The starting design is a 93-residue helical minibinder that lays its first and fourth helices against the helices of a CsbD-like protein from Bacilli. Measured binding data have no role here, since every structure and outcome is computed.

Target: MSLENKFNQLKGSVKEGLGKLTGNEKLQAEGFTEKVVSKVKEAAEDAFDGVKNVASVVADKAADVKMQ

Starting design: SKAERKIRRAIAKLVDTSREILSAIRNSLSSGIVDQLEDAIDDLDNGRVSGALDDILDDAEREARGKSEYVRNLVNILILALNIAKNLVIILN

The predicted pose of the binder on its target:
């Protein structure tokens, strides 16, 4: 499985998971639970920033190999 | 590189948060599941993905079904955090 596919799978999984968490008002009303949801969201945002650059570099290299 | 540092920072945050969640619920789960989760989290912290991680997460989710809504919610958040960390470790390798 290519890094682009893994990036797209991660993006989809995180969006779905965060969507379910943010749509559950009981989680948002519990202080500790809200804190850890926010921490996971923050880490996912950092990850997306980092992964965008890595996925782009790998895609460029894969295109170069294909042209050989 | 900046991209690699951001990904490593995200993994560190996910590992730290996972340990925090596990500490909050460890008395609600069997010691076997807690030990397996701790070992899998340690592997992720060291840049390794346990071959048993998916099975450990499935077992944890199943055990949580018999617990309070608070425990079930935190186990689901834990599973999300560890799945993200898993995929990030794979990307770096």
């Amino acid at each position: 499985m290519s890094l682009e596919n893994k990036f797209n799978q991660l993006k989809g999984s995180v969006k779905e998971g965060l969507g379910k968490l943010t749509g559950n008002e009981k989680l948002q009303a519990e202080g500790f639970t809200e804190k850890v949801v926010s921490k996971v969201k923050e880490a996912a945002e950092d990850a997306f920033d980092g992964v965008k650059n890595v996925a782009s570099v790998v895609a460029d290299k894969a295109a170069d190999v294909k042209m050989q | 590189s900046k991209a690699e540092r951001k990904i490593r920072r995200a993994i560190a945050k996910l590992v730290d948060t996972s340990r925090e969640i596990l500490s909050a619920i460890r008395n609600s789960l069997s010691s076997g599941i807690v030990d397996q989760l701790e070992d899998a989290i340690d592997d992720l912290d060291n840049g390794r993905v346990s071959g048993a991680l998916d099975d450990i997460l499935d077992d944890a989710e199943r055990e949580a079904r018999g617990k309070s809504e608070y425990v079930r919610n935190l186990v689901n958040i834990l599973i999300l955090a560890l799945n993200i960390a898993k995929n990030l470790v794979i990307i770096l390798n």

On the binder's first helix, Ala3, Ile7, Ala10, Leu14, Thr17, Ile21 and Ala24 follow the target from Val54 back to Phe32, flanked by salt bridges. On the fourth, Leu74, Ile77, Leu80, Ile84, Leu88 and Ile91 meet mostly nonpolar target residues. Each candidate mutates the best design so far and is compared with it.

The first candidate is E20P/I77Q. Glu20 forms salt bridges with the target's Lys35 and Lys39, and Ile77 rests on its Leu21, Val36 and Val37. The candidate is far less likely to bind, by the model, and has no reliable bound arrangement. Proline could disrupt the first helix, and glutamine brings a polar group among hydrocarbons; either might be responsible.

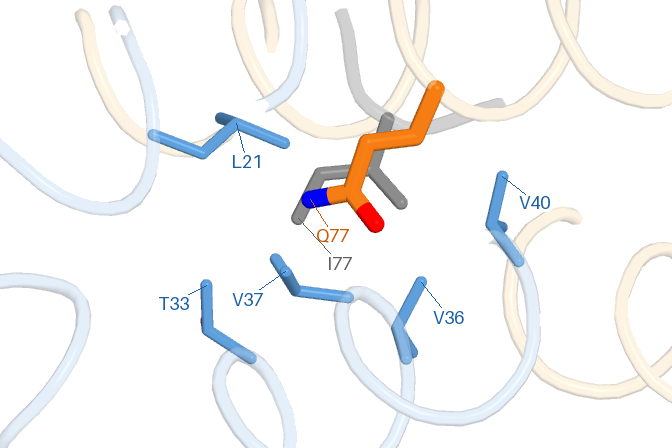
I77Q near Leu21, Val36 and Val37, with the old side chain gray, the new one orange and target residues blue. Here and below, any dashes link polar atoms that lie close in one sampled model; the discussion ignores those that don't recur across predictions.

K6Y replaces a lysine lying against the target's Asp49 and Gly50. Computed binding is about the same. Tyrosine keeps both contacts, suggesting that a positive charge is not essential here. The starting design stays.

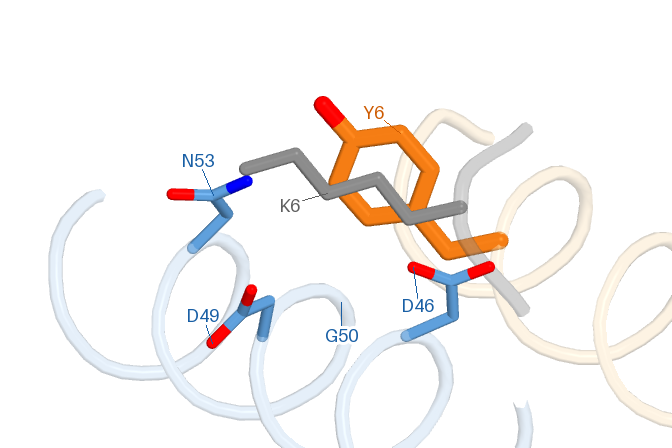
K6Y beside the target's Asp49 and Gly50.

In G32K/N87T, Gly32 has no lasting contact with the target, and Asn87 only grazes its Leu10. The modelled interaction holds level. Lys32 remains out of contact, while Thr87 settles against Leu10, apparently too small a gain to matter. Neither mutation is kept.

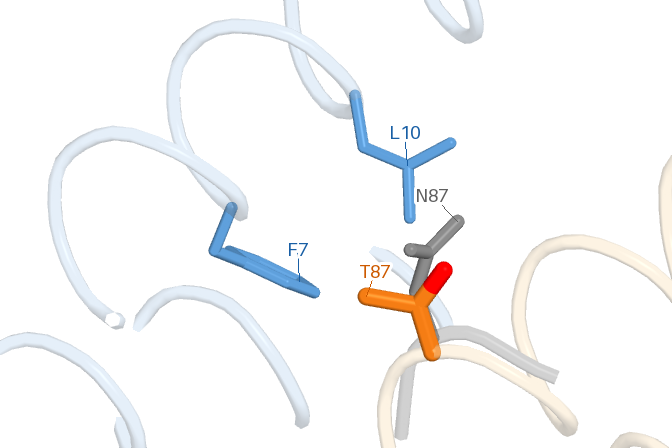
N87T with the target's Phe7 and Leu10.

A81R/I84L alters an alanine that brushes the target's Val40 and an isoleucine that contacts its Val14. The candidate is predicted to bind far worse, with no dependable placement on the target. A long, charged arginine may not fit where alanine sat, although this pair alone cannot separate the two effects.

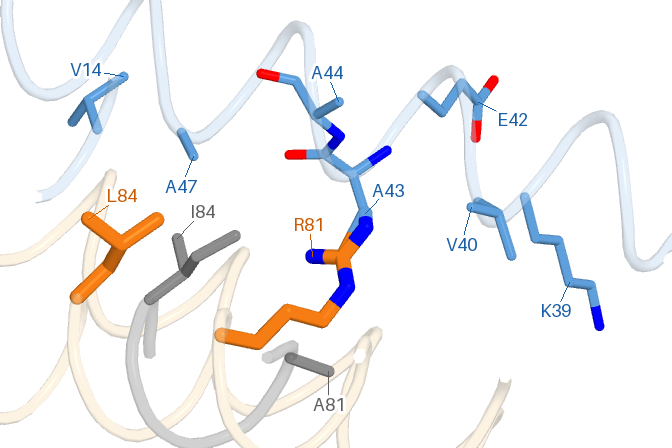
A81R/I84L near the target's Val14, Val40 and Ala44.

Next comes I7V/R62K. Ile7 touches the target's Gly50 and Val51, while Arg62 has no regular partner there. Computed binding hardly moves. The shorter valine keeps Gly50 but loses Val51, a contact that seems dispensable, and Lys62 stays off the interface. The starting design remains in place.

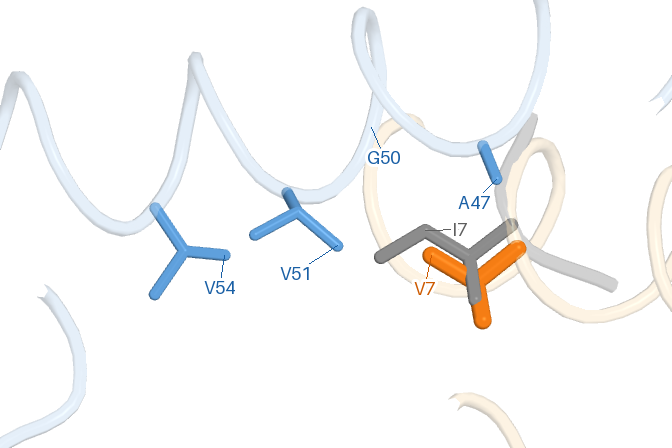
I7V beside the target's Gly50 and Val51.

E20Q/L74Y changes the glutamate paired with the target's Lys35 and Lys39, and the leucine on its Phe32 and Thr33. The modelled interaction gets weaker. Gln20 touches Lys39 but forms no salt bridges, while Tyr74 meets Phe32 and Val36 and hydrogen bonds to Thr33. Lost charge pairing could explain the decline, but so could the bulkier ring.

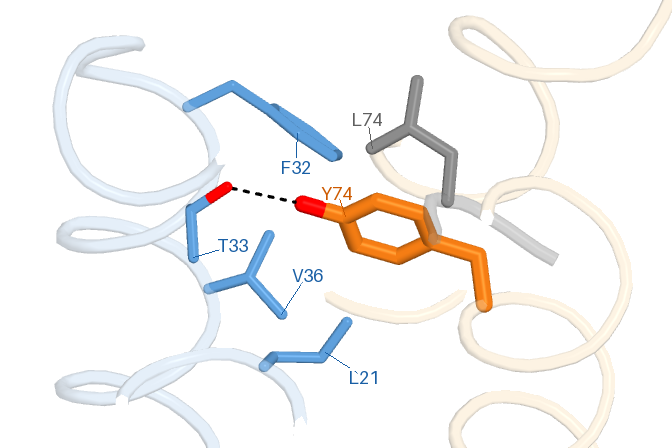
L74Y among the target's Phe32, Thr33 and Val36.

A3G removes a methyl group that sits against the target's Gly50, Asn53 and Val54. This candidate is more likely to bind, by the model, and becomes the best design so far. Gly3 trades those contacts for a backbone hydrogen bond to Asn53, perhaps because the main chain can now approach more closely.

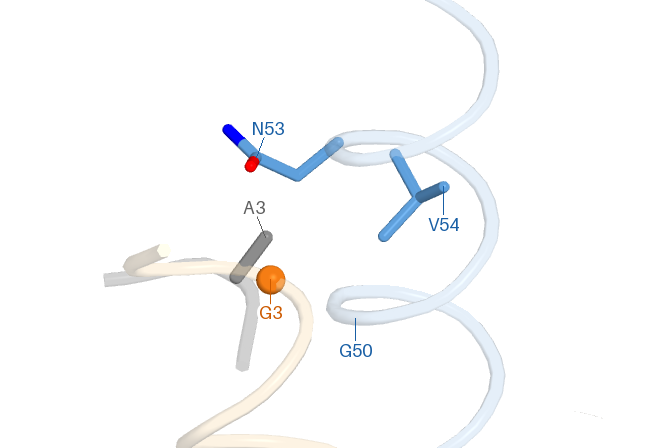
A3G near the target's Gly50, Asn53 and Val54.

On that design, I7Q replaces the isoleucine over the target's Gly50 and Val51. Computed binding goes down, and Ile7 stays. Glutamine retains only Gly50, and the hydrogen bond from the binder's Gly3 disappears. Valine also lost Val51 without a predicted penalty, so polarity or shape is the likelier cause.

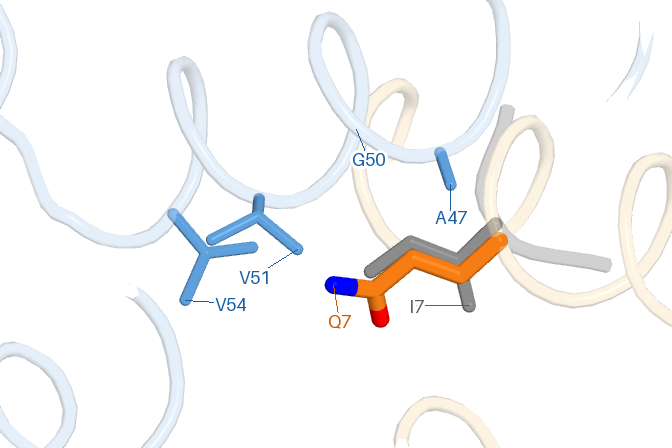
I7Q with the target's Gly50 and Val51.

A10M/T17R enlarges two residues: Ala10, against the target's Asp46 and Ala47, and Thr17, against its Val36 and Lys39. The candidate is predicted to bind much worse, and no convincing complex emerges. Either long side chain might hold the helices apart, and arginine may also repel Lys39.

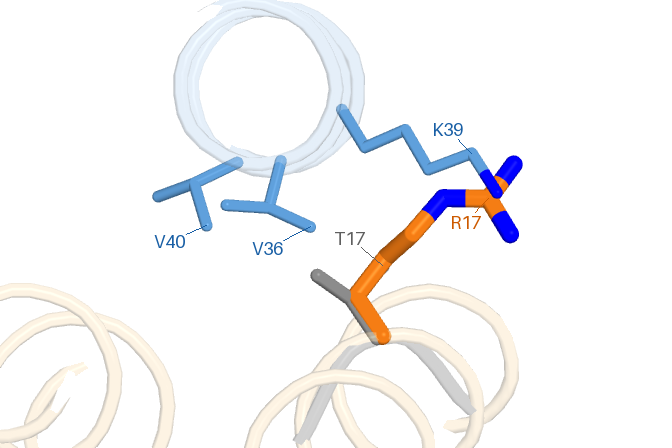
T17R, laid onto the earlier design's pose, near the target's Val36, Lys39 and Val40.

A81S adds a hydroxyl to the alanine just within reach of the target's Val40. The modelled interaction is essentially unchanged, and the mutation is not adopted. Serine makes the same marginal contact, so a small polar group appears acceptable.

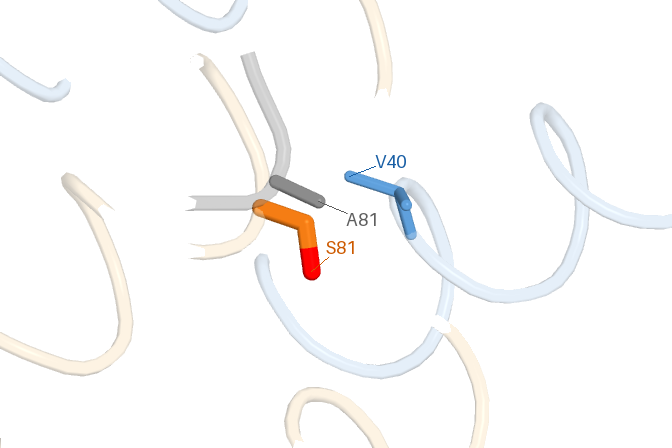
A81S beside the target's Val40.

I84L now appears alone, at an isoleucine that touches the target's Leu10 and Val14 in the current design. Computed binding stays level, and Ile84 is retained. Leucine preserves both contacts and adds Ala44. This tolerance points to arginine as the likely problem in A81R/I84L.

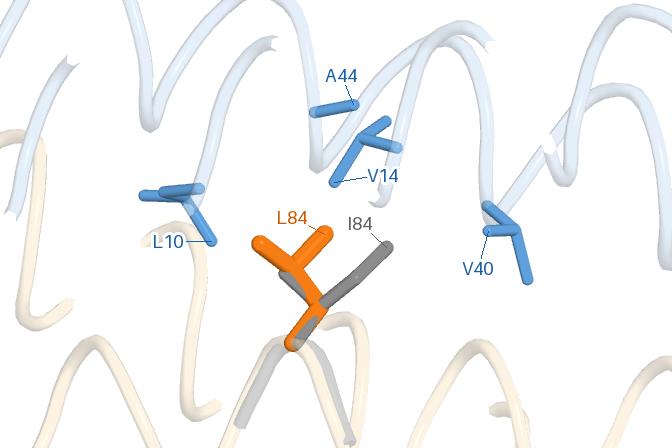
I84L among the target's Leu10, Val14 and Ala44.

In L14S/Y70R, Leu14 lies on the target's Val40 and Ala43, and Tyr70 on its Glu30. The modelled interaction gets much stronger, and both mutations are carried forward. Arg70 forms a salt bridge with Glu30. Ser14 only skims Ala43, but the binder's Thr17, Ile84 and Asn87 gain contacts with Val40, Ala44 and Leu10, respectively. The charge pair may help, as may closer seating around the smaller serine; their shares are unknown.

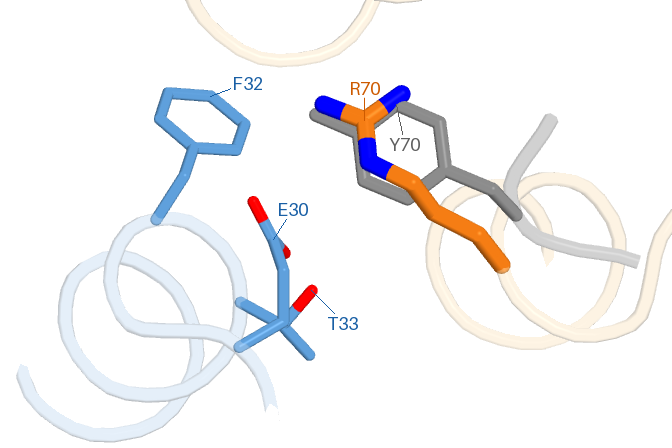
Y70R near the target's Glu30, Phe32 and Thr33.

E4A/E69D shortens two glutamates: Glu4, which scarcely reaches the target's Val54, and Glu69, which lies against its Lys26. The candidate is about as likely to bind, by the model, and is not kept. Ala4 stays peripheral and Asp69 forms a salt bridge with Lys26, suggesting that either acid serves.

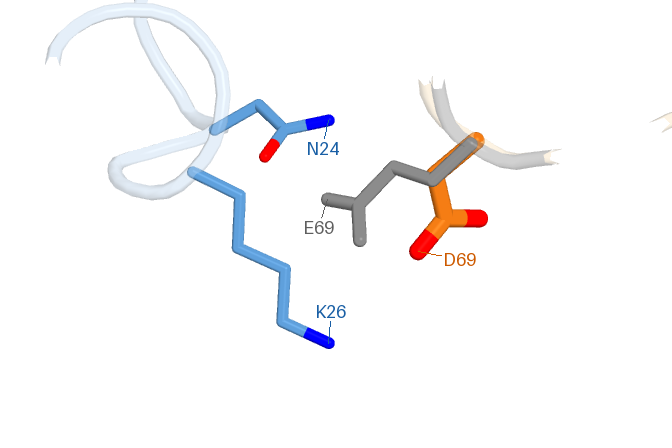
E69D beside the target's Asn24 and Lys26.

I91Q changes an isoleucine now nestled against the target's Lys6 and Val51. Computed binding goes down sharply. Glutamine makes only glancing contact with Leu3 and Lys6, and the binder's Asn87 loses a hydrogen bond to the target's Ser13. This end of the helix probably needs a nonpolar anchor, and Ile91 stays.

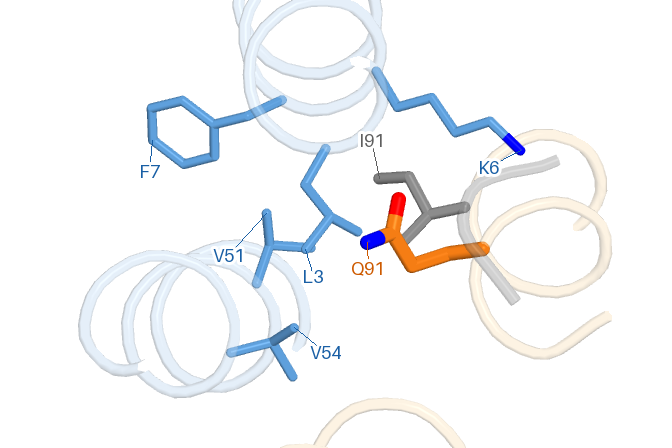
I91Q among the target's Leu3, Lys6 and Val51.

I84F puts a ring in place of the isoleucine, which currently contacts the target's Val14 and Ala44. The candidate is predicted to bind far worse and is dropped. Phenylalanine reaches Leu10, Ala43 and Ala47 as well, yet the binder's Asn73 and Asn87 lose hydrogen bonds to the target's Asn24 and Ser13. Since leucine was tolerated, the larger ring probably wedges the surfaces apart.

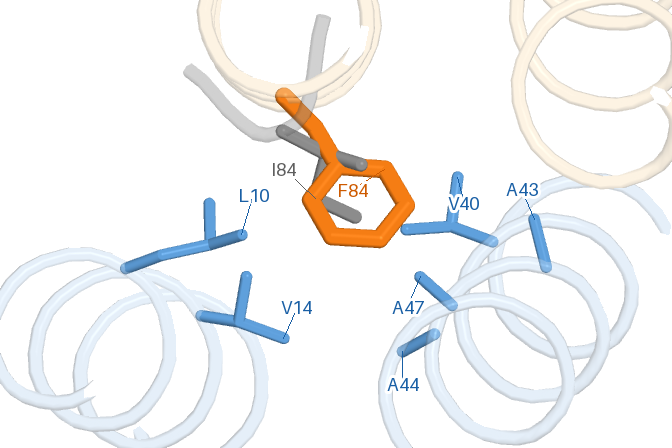
I84F among the target's Leu10, Val14, Ala43, Ala44 and Ala47.

A10V/N76P changes the alanine on the target's Asp46 and Ala47, and an asparagine lightly touching its Lys20 and Leu21. Computed binding goes up, and both mutations are kept. Val10 adds Ala43, while Pro76 only brushes Leu21. Elsewhere, the binder's Glu61 pairs with Lys20, although its Thr17 loses Lys39 and Val40. Valine may fill a small gap, or proline may adjust the fourth helix; neither is tested alone.

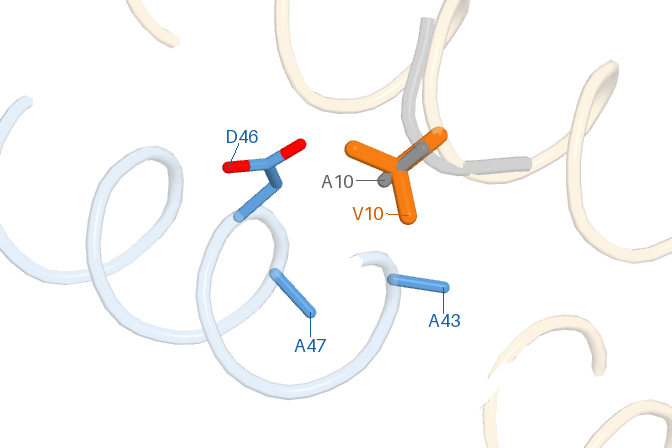
A10V beside the target's Ala43, Asp46 and Ala47.

The best design overall therefore carries A3G/A10V/L14S/Y70R/N76P. It is predicted to bind far better than the starting design, and its interface is modelled with confidence.

Final design: SKGERKIRRVIAKSVDTSREILSAIRNSLSSGIVDQLEDAIDDLDNGRVSGALDDILDDAEREARGKSERVRNLVPILILALNIAKNLVIILN

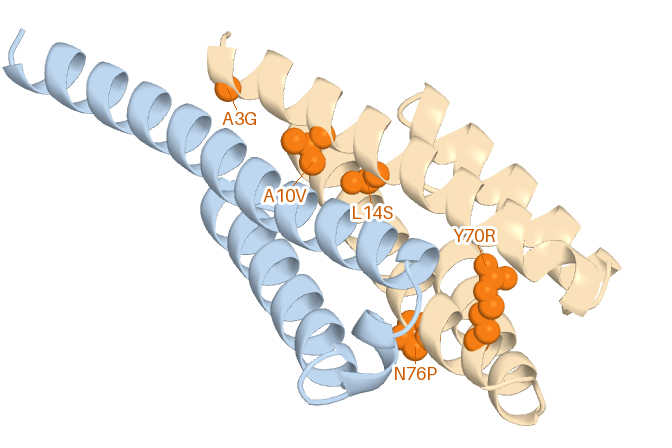
The final complex, with the target pale blue, the binder pale orange and side chains that differ from the start as orange spheres.

Against this target, the predictions favor a closely fitted nonpolar core. The clearest cases are binder position 91, with isoleucine against the target's Lys6, Leu10 and Val51; position 84, with isoleucine or leucine; and position 7, with isoleucine or valine. The binder's Leu74, Ile77 and Leu80 extend this core, though none is tested alone. Compact residues suit the close approaches: glycine at 3, alanine or serine at 81 and, on evidence from paired mutations, valine at 10 and serine at 14.

Around that core, the favored design matches the target's charges. The binder's Arg70 meets Glu30, its Lys13 meets Asp46, its Glu20 meets Lys35 and Lys39, its Glu61 meets Lys20, and an acid at 69 meets Lys26. The predictions argue against glutamine at 7 or 91, phenylalanine at 84 and probably arginine at 81. With less certainty, they also disfavor the paired changes E20P/I77Q, E20Q/L74Y and A10M/T17R, which remove salt bridges, make the core polar or crowd it.